The target is a NifB/NifX family molybdenum-iron cluster-binding protein from Methanogenium, possibly a single domain of it. The site consists of two helical stretches and the loops that follow them, and the binder is a 112-residue nanobody. All structures and effects on binding described here are computed, not observed in experiments.

Target sequence: MKVCITSKGDSPESAAENRFGRTPYFVVYNDETGEVIETINNASANDASGVGPKVVQMLVSKGVNVVVTGQVGGNANKGLEVAGIPTYAFGEAKTVADAYTAYKAGTLKRIV

Starting nanobody, numbered sequentially along the chain: EVQLVESGGGLVQAGGSLRLSCVASGIDISNGLYAWYRQPPGNERDWVATIAGERTRYADSVKGRFTVSRDNAKNTLYLQMNSLEPEDTATYYCWDFEGEIWGQGTLVTVSS

Predicted complex (target, then binder):
């Protein structure tokens, strides 16, 4: 499974990013190996509008199965729900790596 | 202008099959998130199935009986409906997530 975490930078040591649609980066883990398999620069982060839906479409095209983020807006929420992509809030986790560890521990709150 | 046009509805006996089509114009449907919804008489629209990239999802009530697919050469989404039951009677709509566009609908009536 592919687990996507919103990030302020391009590595697991980067701070987790609360925003879903406007996150600068996505860090993608292989959930079976625990390894990062891709880091994505968010081309839509600075668009005037419609960023949440564009991000959902991109994650679908990349085969993402799970999202860990801070919060998700209304239209993006609908897209994640109908695509069947469970989404979790990273809460107090500070870095991408910490958020991934908390996800694996099963301690994060499901928000989609 | 983006348009979605459904067709293939009609009257069918319980246990029968129908294939619905949704022809898209003004967009390329090859990689997007698209869904089928249905509106039973006197009720709200209910989610039926999603096609999102290479993934498909189905409402529990239709799993194993319905199959969603797309034909990129014809820019068309399909809903194959098998083993139809009277409770499948509804107007069926296709939906484009990113554009928030609905088709006009096609009526399916399943008689006992």
């Amino acid at each position: 499974m592919k687990v996507c975490i919103t990030s302020k930078g391009d590595s697991p040591e980067s701070a987790a990013e609360n925003r879903f649609g406007r996150t600068p980066y996505f860090v993608v883990y292989n959930d079976e190996t625990g390894e990062v398999i891709e880091t994505i620069n968010n081309a839509s982060a600075n668009d005037a509008s419609g960023v949440g839906p564009k991000v959902v479409q991109m994650l679908v095209s990349k085969g993402v199965n799970v999202v860990v983020t801070g919060q998700v807006g209304g239209n993006a929420n609908k897209g994640l729900e109908v695509a069947g992509i469970p989404t979790y809030a990273f809460g107090e986790a500070k870095t991408v790596a910490d958020a991934y560890t908390a996800y694996k521990a099963g301690t994060l709150k499901r928000i989609v | 202008e983006v348009q979605l046009v459904e067709s293939g509805g009609g009257l069918v006996q319980a246990g029968g099959s129908l294939r619905l089509s949704c022809v898209a114009s003004g967009i390329d449907i090859s990689n997007g998130l698209y869904a089928w919804y249905r509106q039973p008489p006197g009720n709200e629209r209910d989610w039926v199935a999603t096609i999102a990239g290479e993934r498909t999802r189905y409402a529990d009530s239709v799993k194993g009986r319905f199959t969603v697919s797309r034909d990129n050469a014809k820019n068309t989404l399909y809903l194959q409906m098998n083993s139809l039951e009277p409770e499948d009677t509804a107007t069926y709509y296709c939906w484009d997530f990113e554009g928030e566009i609905w088709g006009q609908g096609t009526l399916v009536t399943v008689s006992s």

The target's helices present P53, V56, Q57 and V60 on one stretch and N75, K78, G79, V82 and A83 on the other. At the start, the nanobody meets them with L33 in CDR1, T50, A52 and R57 in CDR2, and W95, F97, E98 and E100 in CDR3. Each mutant is made from the working design, the best so far, and compared with it.

The first mutant combines G32→E in CDR1 with R57→G in CDR2 and is a poorer predicted binder. E32 rests against the target's Q57, but glycine gives up the arginine's hydrogen bonds to the backbone of target E81 and V82 and its packing on A83 and G84. Binder E98 also loses its hydrogen bond to Q57. Removing the arginine is a plausible cause, though the edits are not separated.

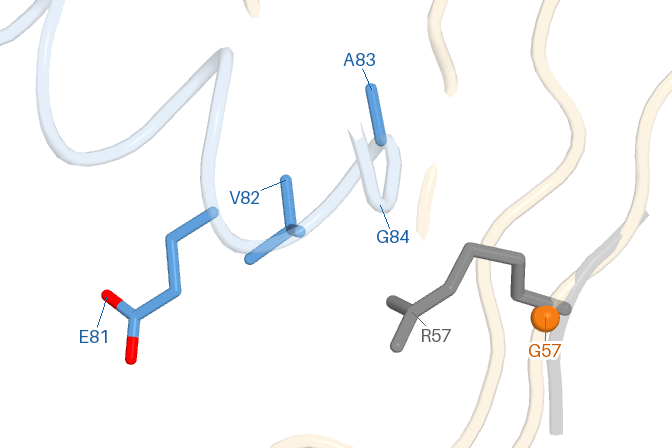
Binder R57→G beside target E81, V82, A83 and G84, with the old side chain gray, the new one orange and the target's residues blue. The close-ups each come from a single predicted structure, whose polar contacts are dashed; some don't hold up in repeat predictions, and the text doesn't count them.

F97→W in CDR3 is expected to reduce affinity sharply. Phenylalanine lies between the helices, against target P53, V56, Q57, N75 and G79. With tryptophan the nanobody has no reliable placement, suggesting that the double ring fits this space badly.

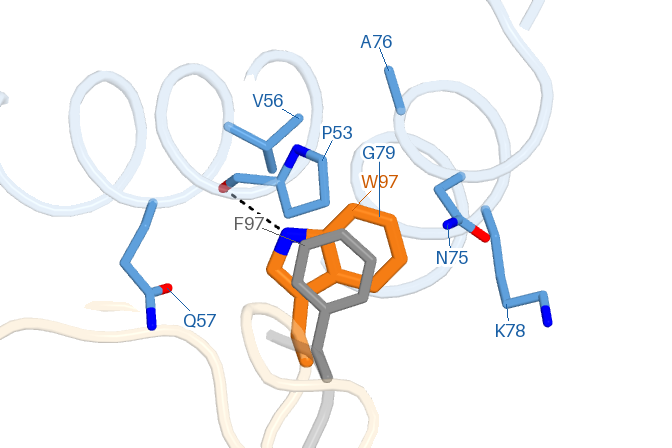
Binder F97→W with target P53, V56, Q57, N75, A76, K78 and G79.

G53→D in CDR2 leaves predicted affinity about the same. Glycine only grazes target V60, while aspartate reaches both V60 and S61. The added contact brings no evident benefit, and the edit is not kept.

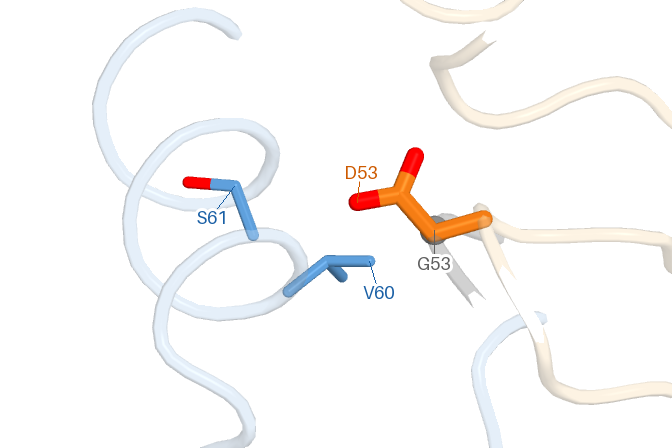
Binder G53→D beside target V60 and S61.

Pairing R57→F with F97→W gives a much poorer predicted binder. No dependable binding arrangement emerges. Tryptophan does this alone, so the result says little about phenylalanine at binder position 57.

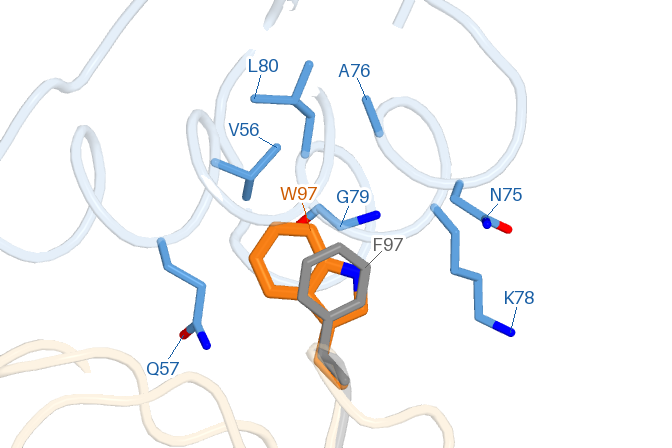
Binder F97→W, laid onto the earlier design's pose, near target V56, Q57, N75, K78 and G79.

With F97→T, affinity is expected to fall steeply. The model again cannot settle on a placement. A short, polar side chain probably cannot span the two helices as the ring does.

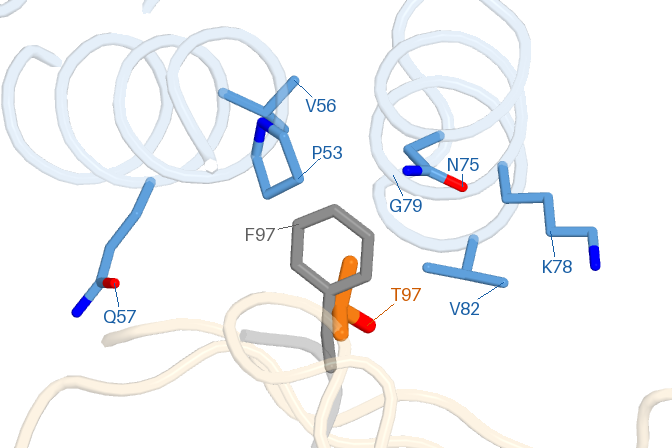
Binder F97→T with target P53, V56, Q57, N75, G79 and V82.

G32→A together with F97→Y is expected to enhance affinity. Tyrosine retains the ring's packing on target P53, V56, N75 and G79 and adds a hydrogen bond to the N75 backbone. Its contact with target Q57 goes, as does binder E98's hydrogen bond to that residue. Alanine, like glycine, only brushes Q57. The new bond is an attractive explanation, but this mutant cannot divide the credit. Both edits enter the working design.

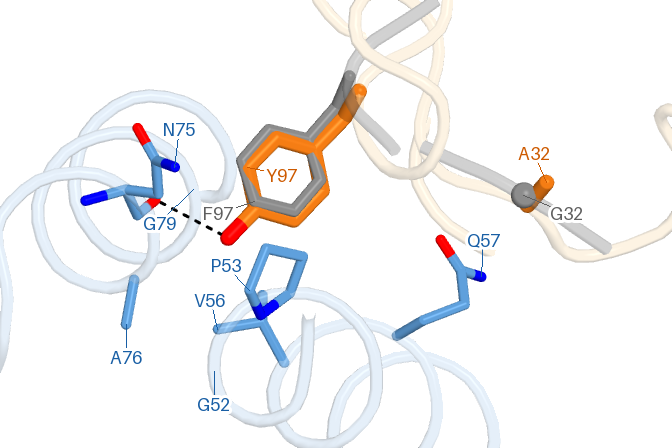
Binder F97→Y and G32→A with target G52, P53, V56, Q57, N75 and G79.

Y34→N in CDR1 yields a better predicted binder and is carried forward. Neither residue makes lasting contact with the target, so the effect appears indirect. Binder A52 now packs on target A83 and binder W95 on V82, while binder R55 loses its hydrogen bond to the V64 backbone. The smaller side chain may let its neighbors settle against the helix.

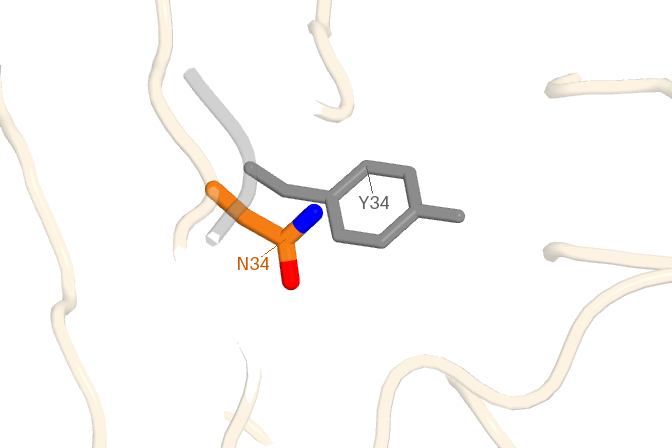
Binder Y34→N, with no target residue close enough to be drawn.

L33→P in CDR1 is expected to reduce affinity greatly. In the working design, leucine packs on target V60, G79, V82 and A83, and its backbone hydrogen-bonds to Q57. Proline has less reach, lacks a backbone NH and constrains the loop, any of which could explain why no credible pose remains.

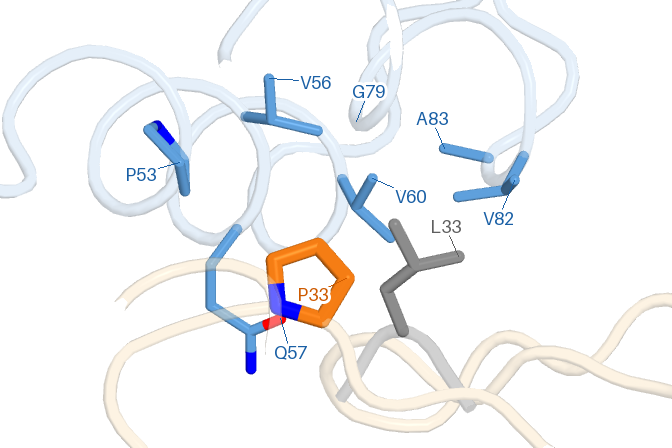
Binder L33→P with target Q57, V60, G79, V82 and A83.

Predicted affinity is essentially unchanged by N31→F in CDR1. Both residues hydrogen-bond to target Q57 through their own backbone, and the ring finds nothing to pack against. The working design keeps asparagine.

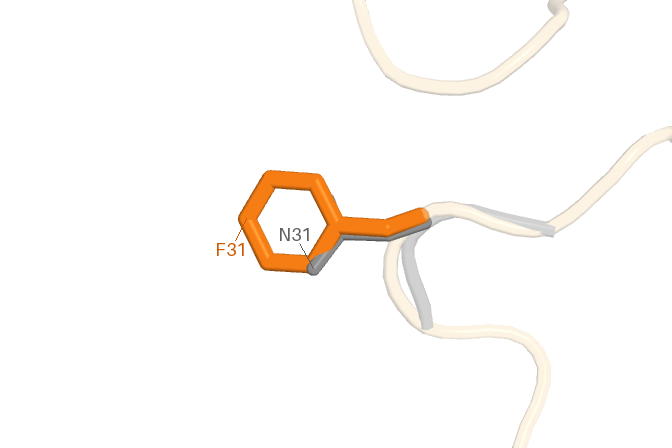
Binder N31→F, with no target residue near enough to be drawn.

The mutant carrying R57→E and E100→T is a far poorer predicted binder. Arginine's hydrogen bond to the target's V82 backbone and its packing on G84 give way to glancing contacts with A83 and G84. In CDR3, T100 loses glutamate's faint contact with target N75. A carboxylate cannot donate a hydrogen bond to a backbone carbonyl, which may account for part of the joint loss.

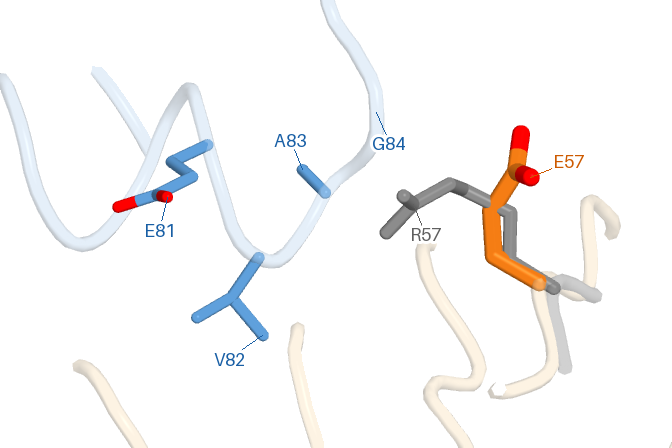
Binder R57→E beside target E81, V82, A83 and G84.

R57→Q with the reversion Y97→F is expected to lower affinity. Glutamine preserves the hydrogen bond to target V82 but not the packing on G84. Phenylalanine still sits between the helices but cannot bond to the N75 backbone. Either loss could contribute.

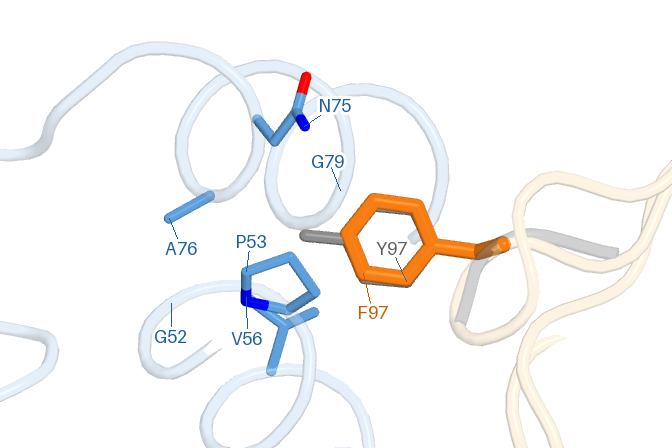
Binder Y97→F with target G52, P53, V56, N75, A76 and G79.

Combining T50→W and R57→K in CDR2 makes a much poorer predicted binder. Tryptophan keeps a hydrogen bond to the target's V82 backbone and extends its packing to V60 and A83, while lysine loses the arginine's bond and only skims A83 and G84. Binder Y97 and E98 gain contacts with target Q57, but binder N31 loses its bond there and L33 leaves A83. The bulky ring may crowd its neighbors, and lysine may be an inadequate substitute for arginine.

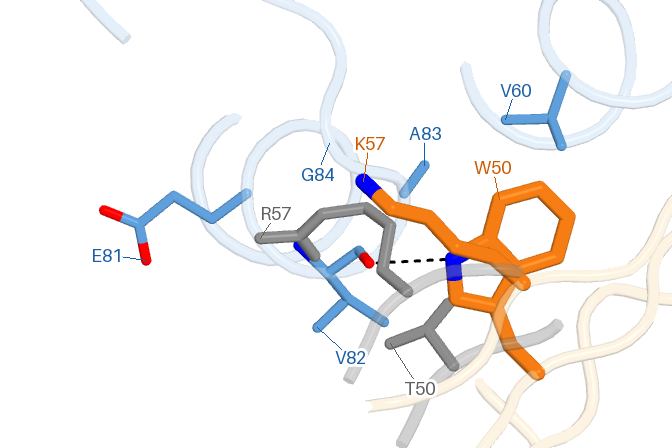
Binder T50→W and R57→K with target V60, E81, V82, A83 and G84.

A large drop in affinity is expected from L33→E with Y97→F. The nanobody has no convincing placement. Phenylalanine at 97 allows one in other designs, so suspicion falls on the glutamate, which would put a charge against the nonpolar target patch of V60, V82 and A83.

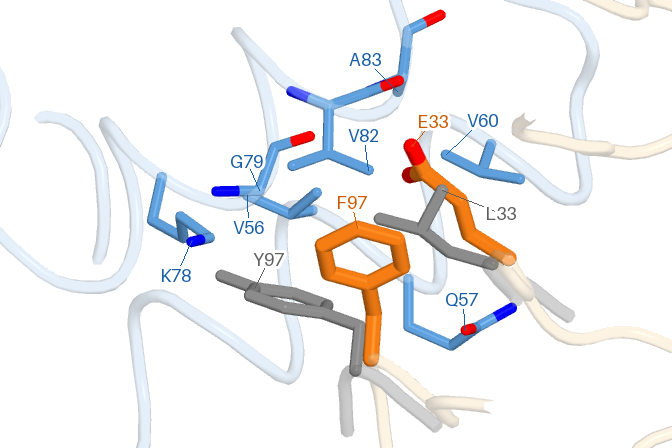
Binder Y97→F and L33→E, laid onto the earlier design's pose, with target V56, Q57, V60, G79, V82 and A83.

A32→H plus R57→S gives a poorer predicted binder. Histidine packs on target Q57, which alanine hardly reaches, but serine holds neither the V82 backbone nor G84. As in the first mutant, more contact from binder position 32 does not rescue a design lacking the arginine.

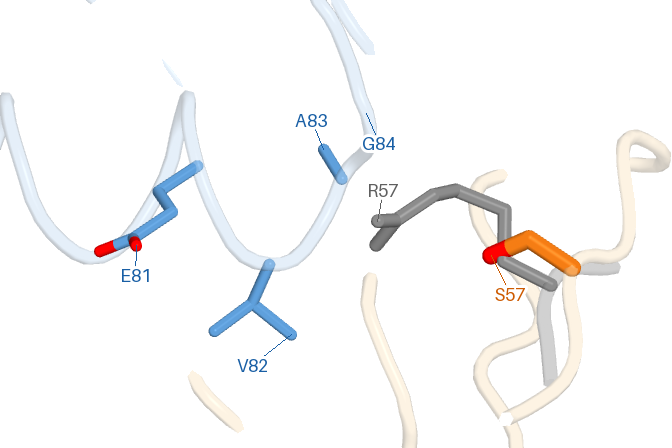
Binder R57→S beside target E81, V82, A83 and G84.

Y97→I is expected to reduce affinity substantially. Isoleucine touches target P53, V56 and Q57 on the first helix but loses G79 and the N75 backbone bond on the second. Binder A52 also leaves target A83, although binder R57 gains that contact and E100 packs on N75. Hydrophobicity alone seems insufficient without the ring's reach and flat shape.

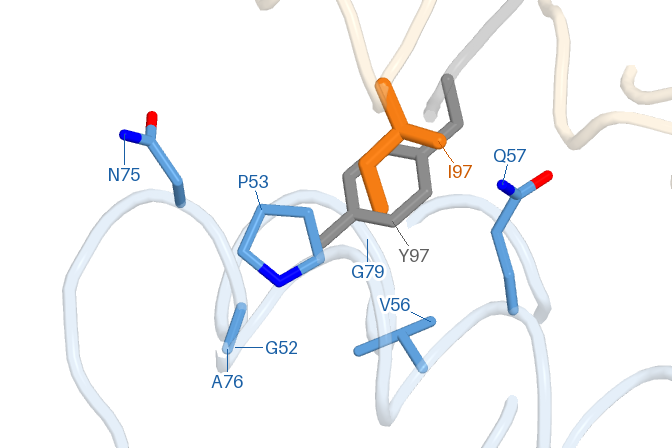
Binder Y97→I with target G52, P53, V56, Q57, N75 and G79.

E98→L in CDR3 is expected to enhance affinity. Glutamate packs only on target Q57, having lost its hydrogen bond earlier, whereas leucine covers P53, K54 and Q57. Burying the proline ring and probably the nonpolar stem of the lysine appears to outweigh the loss of binder N31's backbone bond to Q57. Leucine joins the working design.

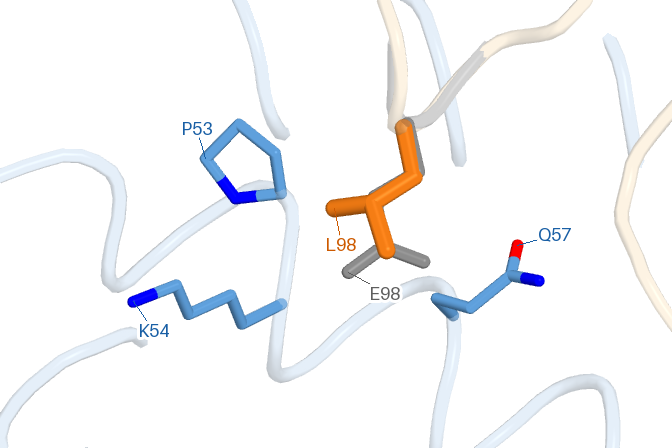
Binder E98→L beside target P53, K54 and Q57.

A52→V in CDR2 produces a far poorer predicted binder. Alanine fits against target V60 and A83, but valine retains only V60. Binder L33 loses target G79 and A83, and binder W95 loses V82, while R55 regains its bond to the V64 backbone and R57 touches A83. The branched side chain seems to wedge the nanobody away from the second helix.

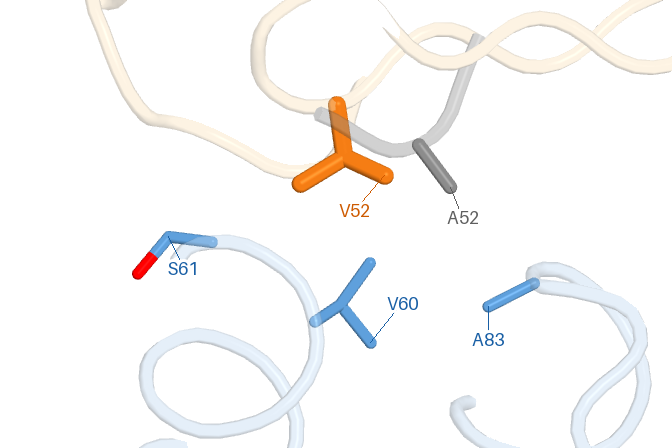
Binder A52→V beside target V60, S61 and A83.

The best design overall carries G32→A, Y34→N, F97→Y and E98→L. It is a far better predicted binder than the start, and its interface is modelled with confidence.

Final nanobody: EVQLVESGGGLVQAGGSLRLSCVASGIDISNALNAWYRQPPGNERDWVATIAGERTRYADSVKGRFTVSRDNAKNTLYLQMNSLEPEDTATYYCWDYLGEIWGQGTLVTVSS

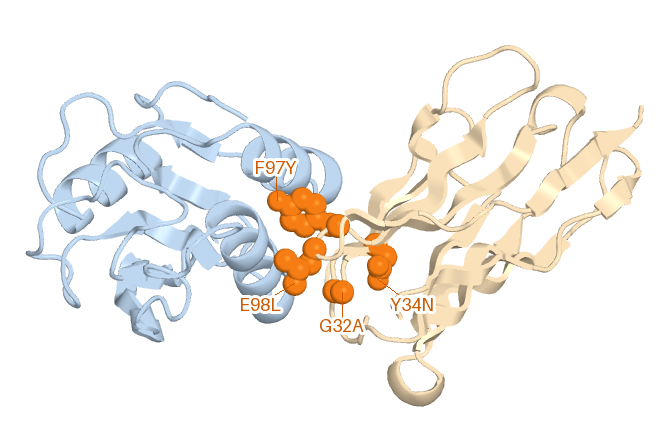
The final complex, with the target pale blue, the binder pale orange and the side chains that differ from the start as orange spheres.

The predictions favor a close, largely nonpolar fit across both target helices, edged with hydrogen bonds to the target's backbone. Binder position 97 needs a single aromatic ring over target P53, V56 and G79, preferably tyrosine bonding to N75. Leucine suits binder position 33, against V60, G79 and A83, and position 98, against P53, K54 and Q57. Binder position 52 should stay as small as alanine, and asparagine at 34 is favored over tyrosine. Binder W95 covers target K78 and V82, while T50 and R57 bond to the V82 backbone. Every mutant lacking that arginine fares worse, although each also carries another edit.

The predictions argue against tryptophan, threonine or isoleucine at binder position 97, proline and probably a charge at 33, and valine at 52. Side chains added at the margins, as at binder positions 31 and 53, bring no expected gain.